# Side-chain replacements in a minibinder against a C2H2-type domain protein

The target is a C2H2-type domain-containing protein from Sulfolobales, possibly a single domain of it. The site is mostly helical and rich in charged side chains, both basic and acidic.

Target sequence: MKPVDIKSLVNYVSLKILGGGDYLLNALEEYLVKGEGPAIVAHKYNISKHQLRGYAQRIIEKSGSEIRAKKVIPILQYLAEGIEPIVERNDNGVYTCKLCNTVVAREDTEEHVRKYHKDQLSLAIKKMMERLEEYKAKREKALVVTAS

Starting minibinder, 93 residues: GLTPEEAEQAERTDRELDPLLDQIFGQFRAFRETEDLEEKRRIVAESEDLVRQFAAVAEANNVPAKEALIYEWEELDEQKAEIAELAAAQAAQ

The predicted pose of the binder on its target:
Amino acid sequence: MKPVDIKSLVNYVSLKILGGGDYLLNALEEYLVKGEGPAIVAHKYNISKHQLRGYAQRIIEKSGSEIRAKKVIPILQYLAEGIEPIVERNDNGVYTCKLCNTVVAREDTEEHVRKYHKDQLSLAIKKMMERLEEYKAKREKALVVTAS
Amino acid sequence: GLTPEEAEQAERTDRELDPLLDQIFGQFRAFRETEDLEEKRRIVAESEDLVRQFAAVAEANNVPAKEALIYEWEELDEQKAEIAELAAAQAAQ
Repeated sequence: MKPVDIKSLVNYVSLKILGGGDYLLNALEEYLVKGEGPAIVAHKYNISKHQLRGYAQRIIEKSGSEIRAKKVIPILQYLAEGIEPIVERNDNGVYTCKLCNTVVAREDTEEHVRKYHKDQLSLAIKKMMERLEEYKAKREKALVVTAS
Repeated sequence: GLTPEEAEQAERTDRELDPLLDQIFGQFRAFRETEDLEEKRRIVAESEDLVRQFAAVAEANNVPAKEALIYEWEELDEQKAEIAELAAAQAAQ
């Protein structure tokens, strides 16, 4: 069992959100933390069940286990507050980069961000890591049982 | 909402796709559990074949395969990069 690599999770989540996946952590909370059926959750967020399962698999891998993923998802939600997508998904499922004014295929949105918007990605990662330090400071005095 | 016929077709499609996805996740685990470079190459090739099978079934049934398989293609790219690094390291010894 591997320890949680929080920086890897922050990098992953930052990229997914900027690339139009601002629903990601809420969908994972409903599926993995609240135990809602994957078809119901996928329908709510207008993605396929199989896409949702893939997201879940990646978060479980980076967290080291499903149990750890369930604990990490609420933390990531806190860290990601205020991070907004650069690529937006409209009501018809079309993704458009707000900075380039270019339509981008869903499967390419993250490569587009990584390639053309590195500064925004670095800023999002920095903001999430700063919030992580804030989170740790808030828990410092109450942390008798941080692993439970 | 879906007609009864459309709902039945969706369930039939899921019965074909779900086992393929389970196999793909199993192959990804097997890749991580072996340290043998030749075995890693074999697993990646088998994994890619399974992902392509999933995509073909999905597209034949109007499921958007590219969006469904974002994670799997990311993982395959990472595994191929890992293989390339391991091969280079062995060649340098």

All structures and outcomes here come from a model, and none has been checked by experiment. Each variant is made from, and compared with, the parent sequence, meaning the best design so far.

1. What does Ala68Ser do in the binder's third helix? It is computed to be favorable and is carried forward. Alanine only grazes the target's Ser48, His50 and Gln51, whereas serine adds a hydroxyl and hydrogen-bonds to Ser48. A firmer contact here plausibly outweighs the hydrogen bond lost between binder Asp18 and target His50.

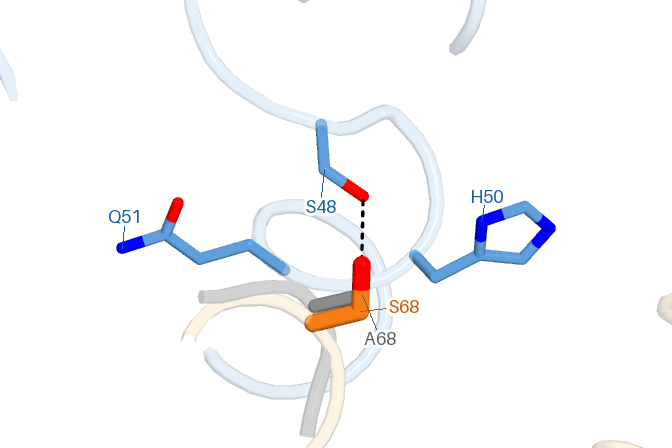
Ala68Ser beside target Ser48, His50 and Gln51, with the old side chain gray, the new one orange and target residues blue. Only one of the repeated predictions is pictured each time, with dashes for its possible hydrogen bonds; the description keeps to bonds found in a majority of the models.

2. How does Gln79Lys, farther along that helix, fare? It scores far below the parent sequence. Neither side chain keeps a contact with the target, and the change seen elsewhere is a new salt bridge from binder Glu74 to target Arg58. The contacts do not explain this result.

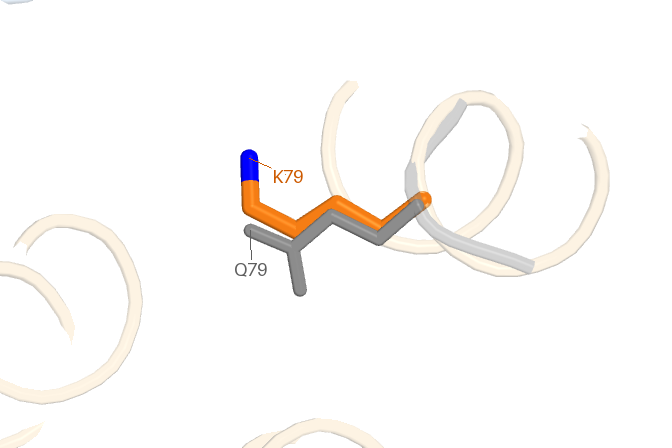
Gln79Lys, with no target residue near enough to be drawn.

3. What follows from Phe54Ala in the second helix? The replacement is predicted to be very harmful. The phenylalanine ring rests against target His50, and with alanine the model cannot place the binder reliably. A methyl group probably cannot fill the ring's space, whether against the histidine or among the binder's own helices.

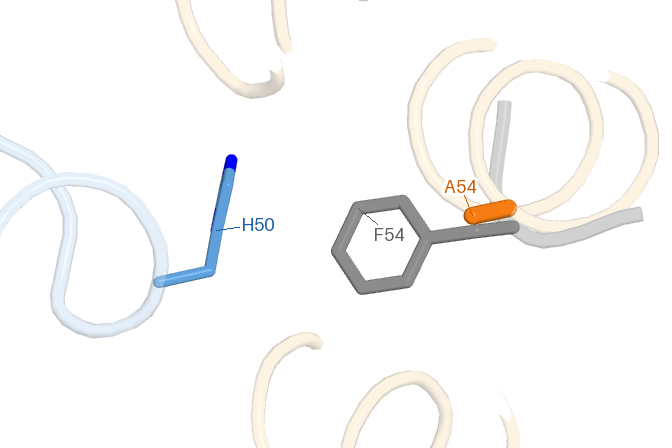
Phe54Ala beside target His50.

4. What happens with Leu21Gln in the first helix and Glu72Tyr in the third? This variant is expected to be a stronger binder and becomes the parent sequence. Leucine lies against target His50 and Arg53; glutamine keeps that packing and adds hydrogen bonds to Arg53 and the His50 backbone. Glu72 brushes target Gly54, while Tyr72 has no lasting contact. Among other shifts, binder Arg32 reaches target Gly64, binder Lys66 pairs with target Asp108, and binder Ser68 loses its hydrogen bond. An amide seems well suited to this polar patch, but neither replacement is tested alone.

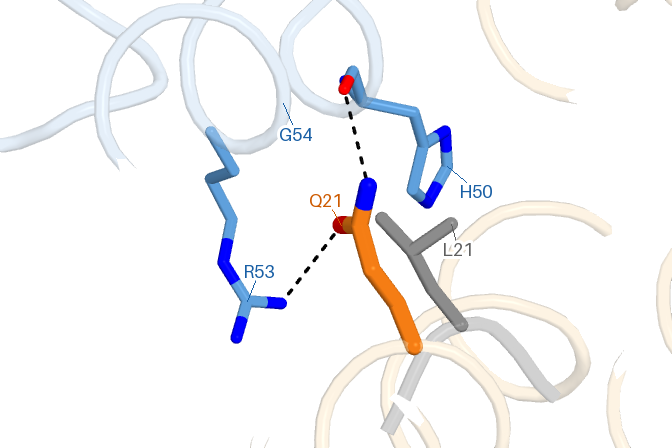
Leu21Gln with target His50, Arg53 and Gly54.

5. How do Arg32Tyr in the first helix and Glu74Ser in the third affect the design? By the model, it is much less likely to bind. Arg32 forms a salt bridge with target Glu61 and a hydrogen bond to the Gly64 backbone, whereas tyrosine merely skims target Lys2. Serine, short and neutral, cannot keep Glu74's salt bridge to target Arg58. Lost charge pairing is a likely cause, though each replacement's share is unknown.

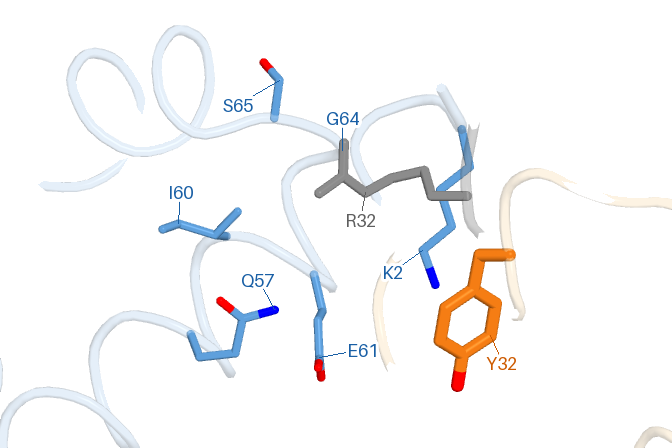
Arg32Tyr near target Lys2, Glu61 and Gly64.

6. What comes of combining Gln21Asn with Lys66Trp in the third helix? The pair is computed to be strongly unfavorable, and no dependable complex emerges. Asparagine may be too short for glutamine's hydrogen bonds to target His50 and Arg53. Tryptophan puts a bulky, neutral ring where lysine lies along target Glu107 and pairs with Asp108. Either change could be responsible.

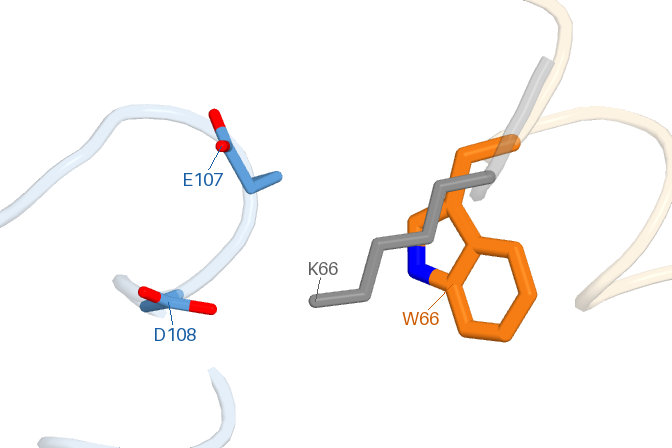
Lys66Trp, overlaid on the parent's pose, beside target Glu107 and Asp108.

7. Where do Asp22Tyr and Arg29Glu, both in the first helix, leave the design? It scores far below the parent sequence. Tyrosine packs against target Arg53 and hydrogen-bonds to it, but gives up aspartate's salt bridge. Arg29 lightly touches target Glu61, while Glu29 makes no steady contact, and binder Arg32 lets go of target Gly64. Losing a charge pair may hurt, as may placing an acid near Glu61.

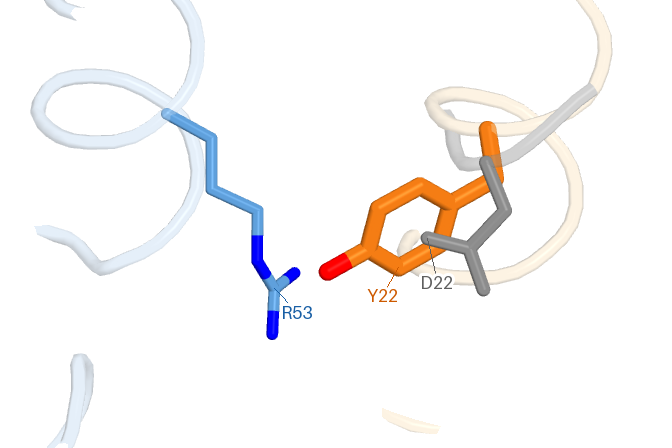
Asp22Tyr beside target Arg53.

8. What is the effect of Glu75Ile in the third helix? The variant is expected to be a much weaker binder. Glu75 sits against target Glu61 despite their like charges, and isoleucine hardly reaches it. Binder Tyr71 also shifts, leaving target Gln57 for Tyr12 and Glu110. The lost packing and this rearrangement may cost more than removing the repulsion gains.

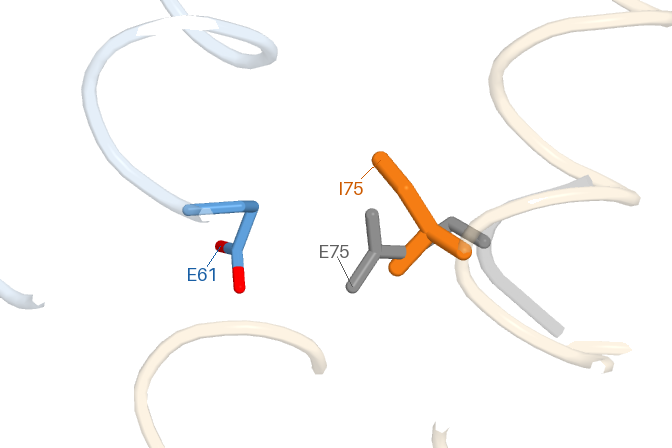
Glu75Ile beside target Glu61.

9. How does the first helix respond to Leu17Gln with Phe25Met? Together they are predicted to be very harmful, leaving the binder's position uncertain. In the parent sequence, Leu17 covers target His50 and Phe25 lies across target Arg53 and Gln57. A polar amide and a flexible methionine may reproduce these nonpolar surfaces poorly, although their effects cannot be separated.

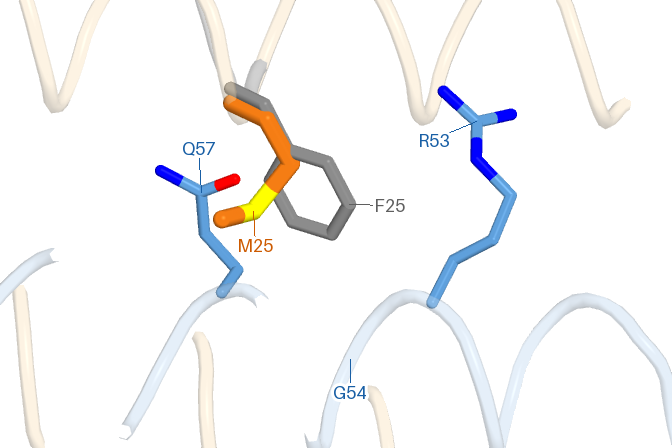
Phe25Met, overlaid on the parent's pose, with target Arg53, Gly54 and Gln57.

10. What does Ser68Ile do in the third helix? It makes the design more likely to bind, by the model, and joins the parent sequence. Serine by now only grazes target His50 and Gln51. Isoleucine packs against Gln51 and hydrogen-bonds to it through its own backbone. Nearby, binder Glu67 trades a hydrogen bond to Gln51 for packing, and binder Tyr71 settles on target Gly54. As with Ala68Ser, the benefit seems to come from making a loose contact firm, which need not involve a hydroxyl.

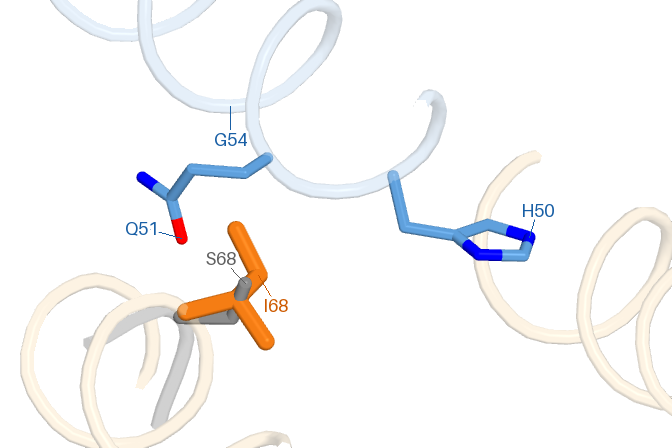
Ser68Ile with target His50, Gln51 and Gly54.

11. How does Asp22Tyr fare on its own? It is computed to be strongly unfavorable. The salt bridge to target Arg53 again gives way to packing and a hydrogen bond, and a new bridge from binder Asp18 to that arginine does not make up for it. The penalty thus appears without Arg29Glu, suggesting that binder position 22 is better served by a small acid.

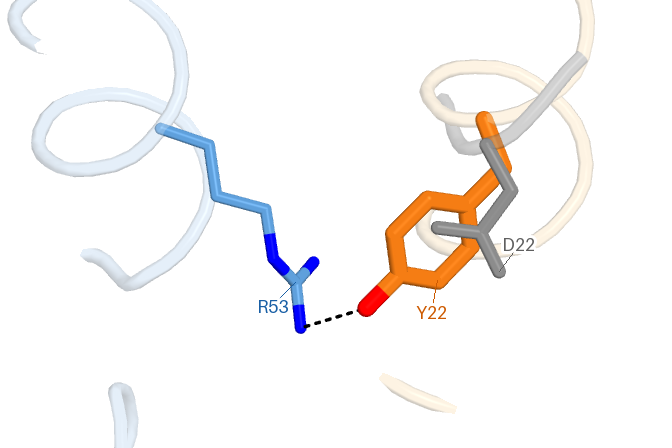
Asp22Tyr next to target Arg53.

12. What results from Phe28His and Arg32Asn in the first helix? The variant scores below the parent sequence. Histidine rests on target Glu61, which phenylalanine scarcely touches. Asparagine hydrogen-bonds to target Lys2 but lacks arginine's salt bridge to Glu61 and its contact with Gly64. Farther off, binder Phe54 leaves target His50, and binder Ile68 gains packing but loses its backbone hydrogen bond. The new contacts apparently fail to repay the losses, with neither replacement singled out.

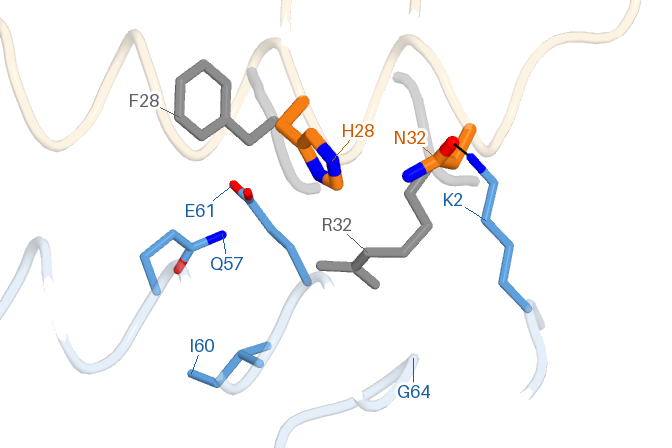
Arg32Asn and Phe28His near target Lys2, Gln57, Glu61 and Gly64.

13. What if the third helix carries Glu67Gln and Glu74Lys? A much weaker binder is expected, and the model finds no convincing arrangement for it. Glu67 forms a salt bridge with target Lys16, hydrogen-bonds to Tyr55 and packs against Gln51 and Tyr55. Glutamine removes its charge, while Lys74 puts a positive charge where glutamate pairs with target Arg58. Both plausibly spoil the match to these basic residues.

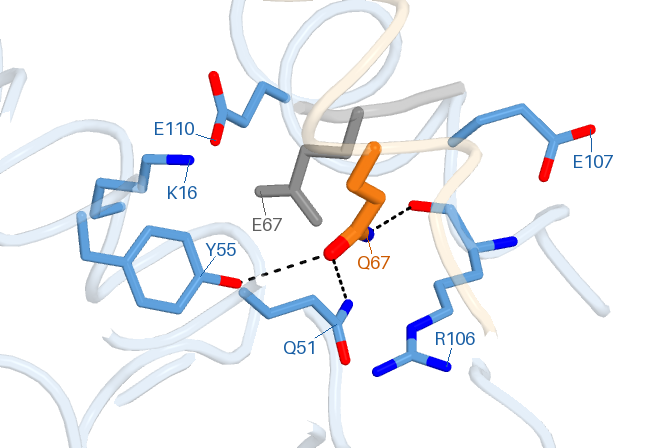
Glu67Gln among target Lys16, Gln51, Tyr55 and Glu110.

14. How does Glu67Trp fare alongside Ile68Ser? The combination is predicted to be very harmful, with no trustworthy placement on the target. Serine undoes the gain from isoleucine, but an earlier parent sequence with Ser68 docks and differs from this variant only at position 67. That points to tryptophan, which cannot form a salt bridge with target Lys16 and may crowd Gln51 and Tyr55.

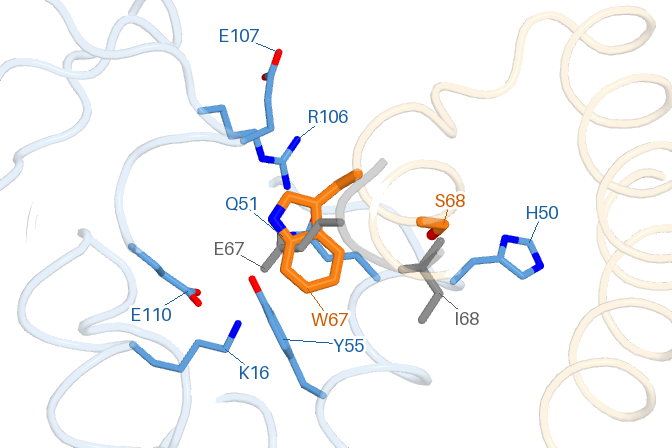
Glu67Trp and Ile68Ser near target Lys16, His50, Gln51 and Tyr55.

15. What do Asp14His in the first helix and Lys66His in the third bring? Binding becomes far less likely, by the model, and the geometry of the complex is unresolved. Asp14 pairs with target Lys49, and Lys66 with target Asp108. Histidine is mostly uncharged near neutral pH, so it probably sustains neither salt bridge; which loss matters more is unknown.

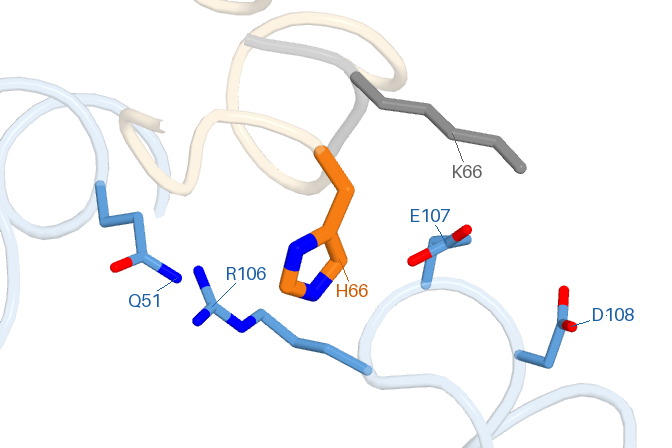
Lys66His with target Gln51, Arg106, Glu107 and Asp108.

16. How does the design fare with Asp18Asn in the first helix and Ile68Val in the third? It scores far below the parent sequence. Asparagine keeps a hydrogen bond to target His50 and adds one to Arg53, but forfeits the salt bridge to Lys49. Valine rests on target Gly54 in place of isoleucine's contacts with Gln51. Both changes are chemically modest, yet the missing charge, the shorter side chain or both appear costly.

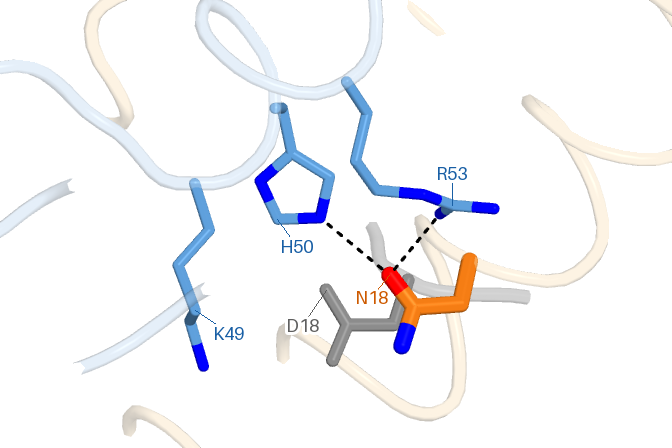
Asp18Asn with target Lys49, His50 and Arg53.

The best design overall is variant 10, which carries Leu21Gln, Ala68Ile and Glu72Tyr relative to the start. It scores far above the starting design, and its interface is predicted with confidence.

Final sequence: GLTPEEAEQAERTDRELDPLQDQIFGQFRAFRETEDLEEKRRIVAESEDLVRQFAAVAEANNVPAKEILIYYWEELDEQKAEIAELAAAQAAQ

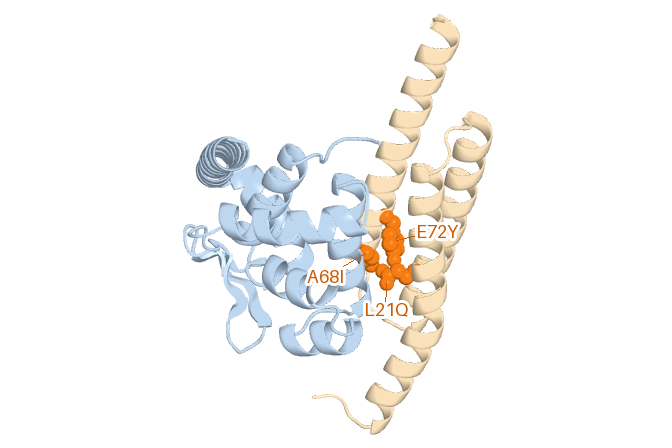
The final complex, with the target pale blue, the binder pale orange and side chains that differ from the start as orange spheres.

The predictions favor a binder that answers this target's charges. That means acids at binder positions 14 and 18 for target Lys49, at 22 for Arg53, at 67 for Lys16 and at 74 for Arg58. Binder Arg32 and Lys66 meet target Glu61 and Asp108. Binder Glu78 and Glu82 also pair with target Lys62 and Lys2, though neither is varied.

Among these charges, the model favors close packing: binder Leu17 and Phe54 on target His50, binder Phe25 and Tyr71 along the target helix from Arg53 to Arg58, and binder Ile68 against target Gln51. Glutamine at binder position 21 supplies both packing and hydrogen bonds, although its predicted benefit cannot be separated from that of Tyr72.

The predictions argue against trading salt bridges for neutral contacts, shrinking binder Phe54, or placing large aromatics at binder positions 22 and 67. They also favor keeping binder Glu75 over isoleucine and Gln79 over lysine, which contacts alone would not suggest. Preferences drawn only from paired replacements remain less certain.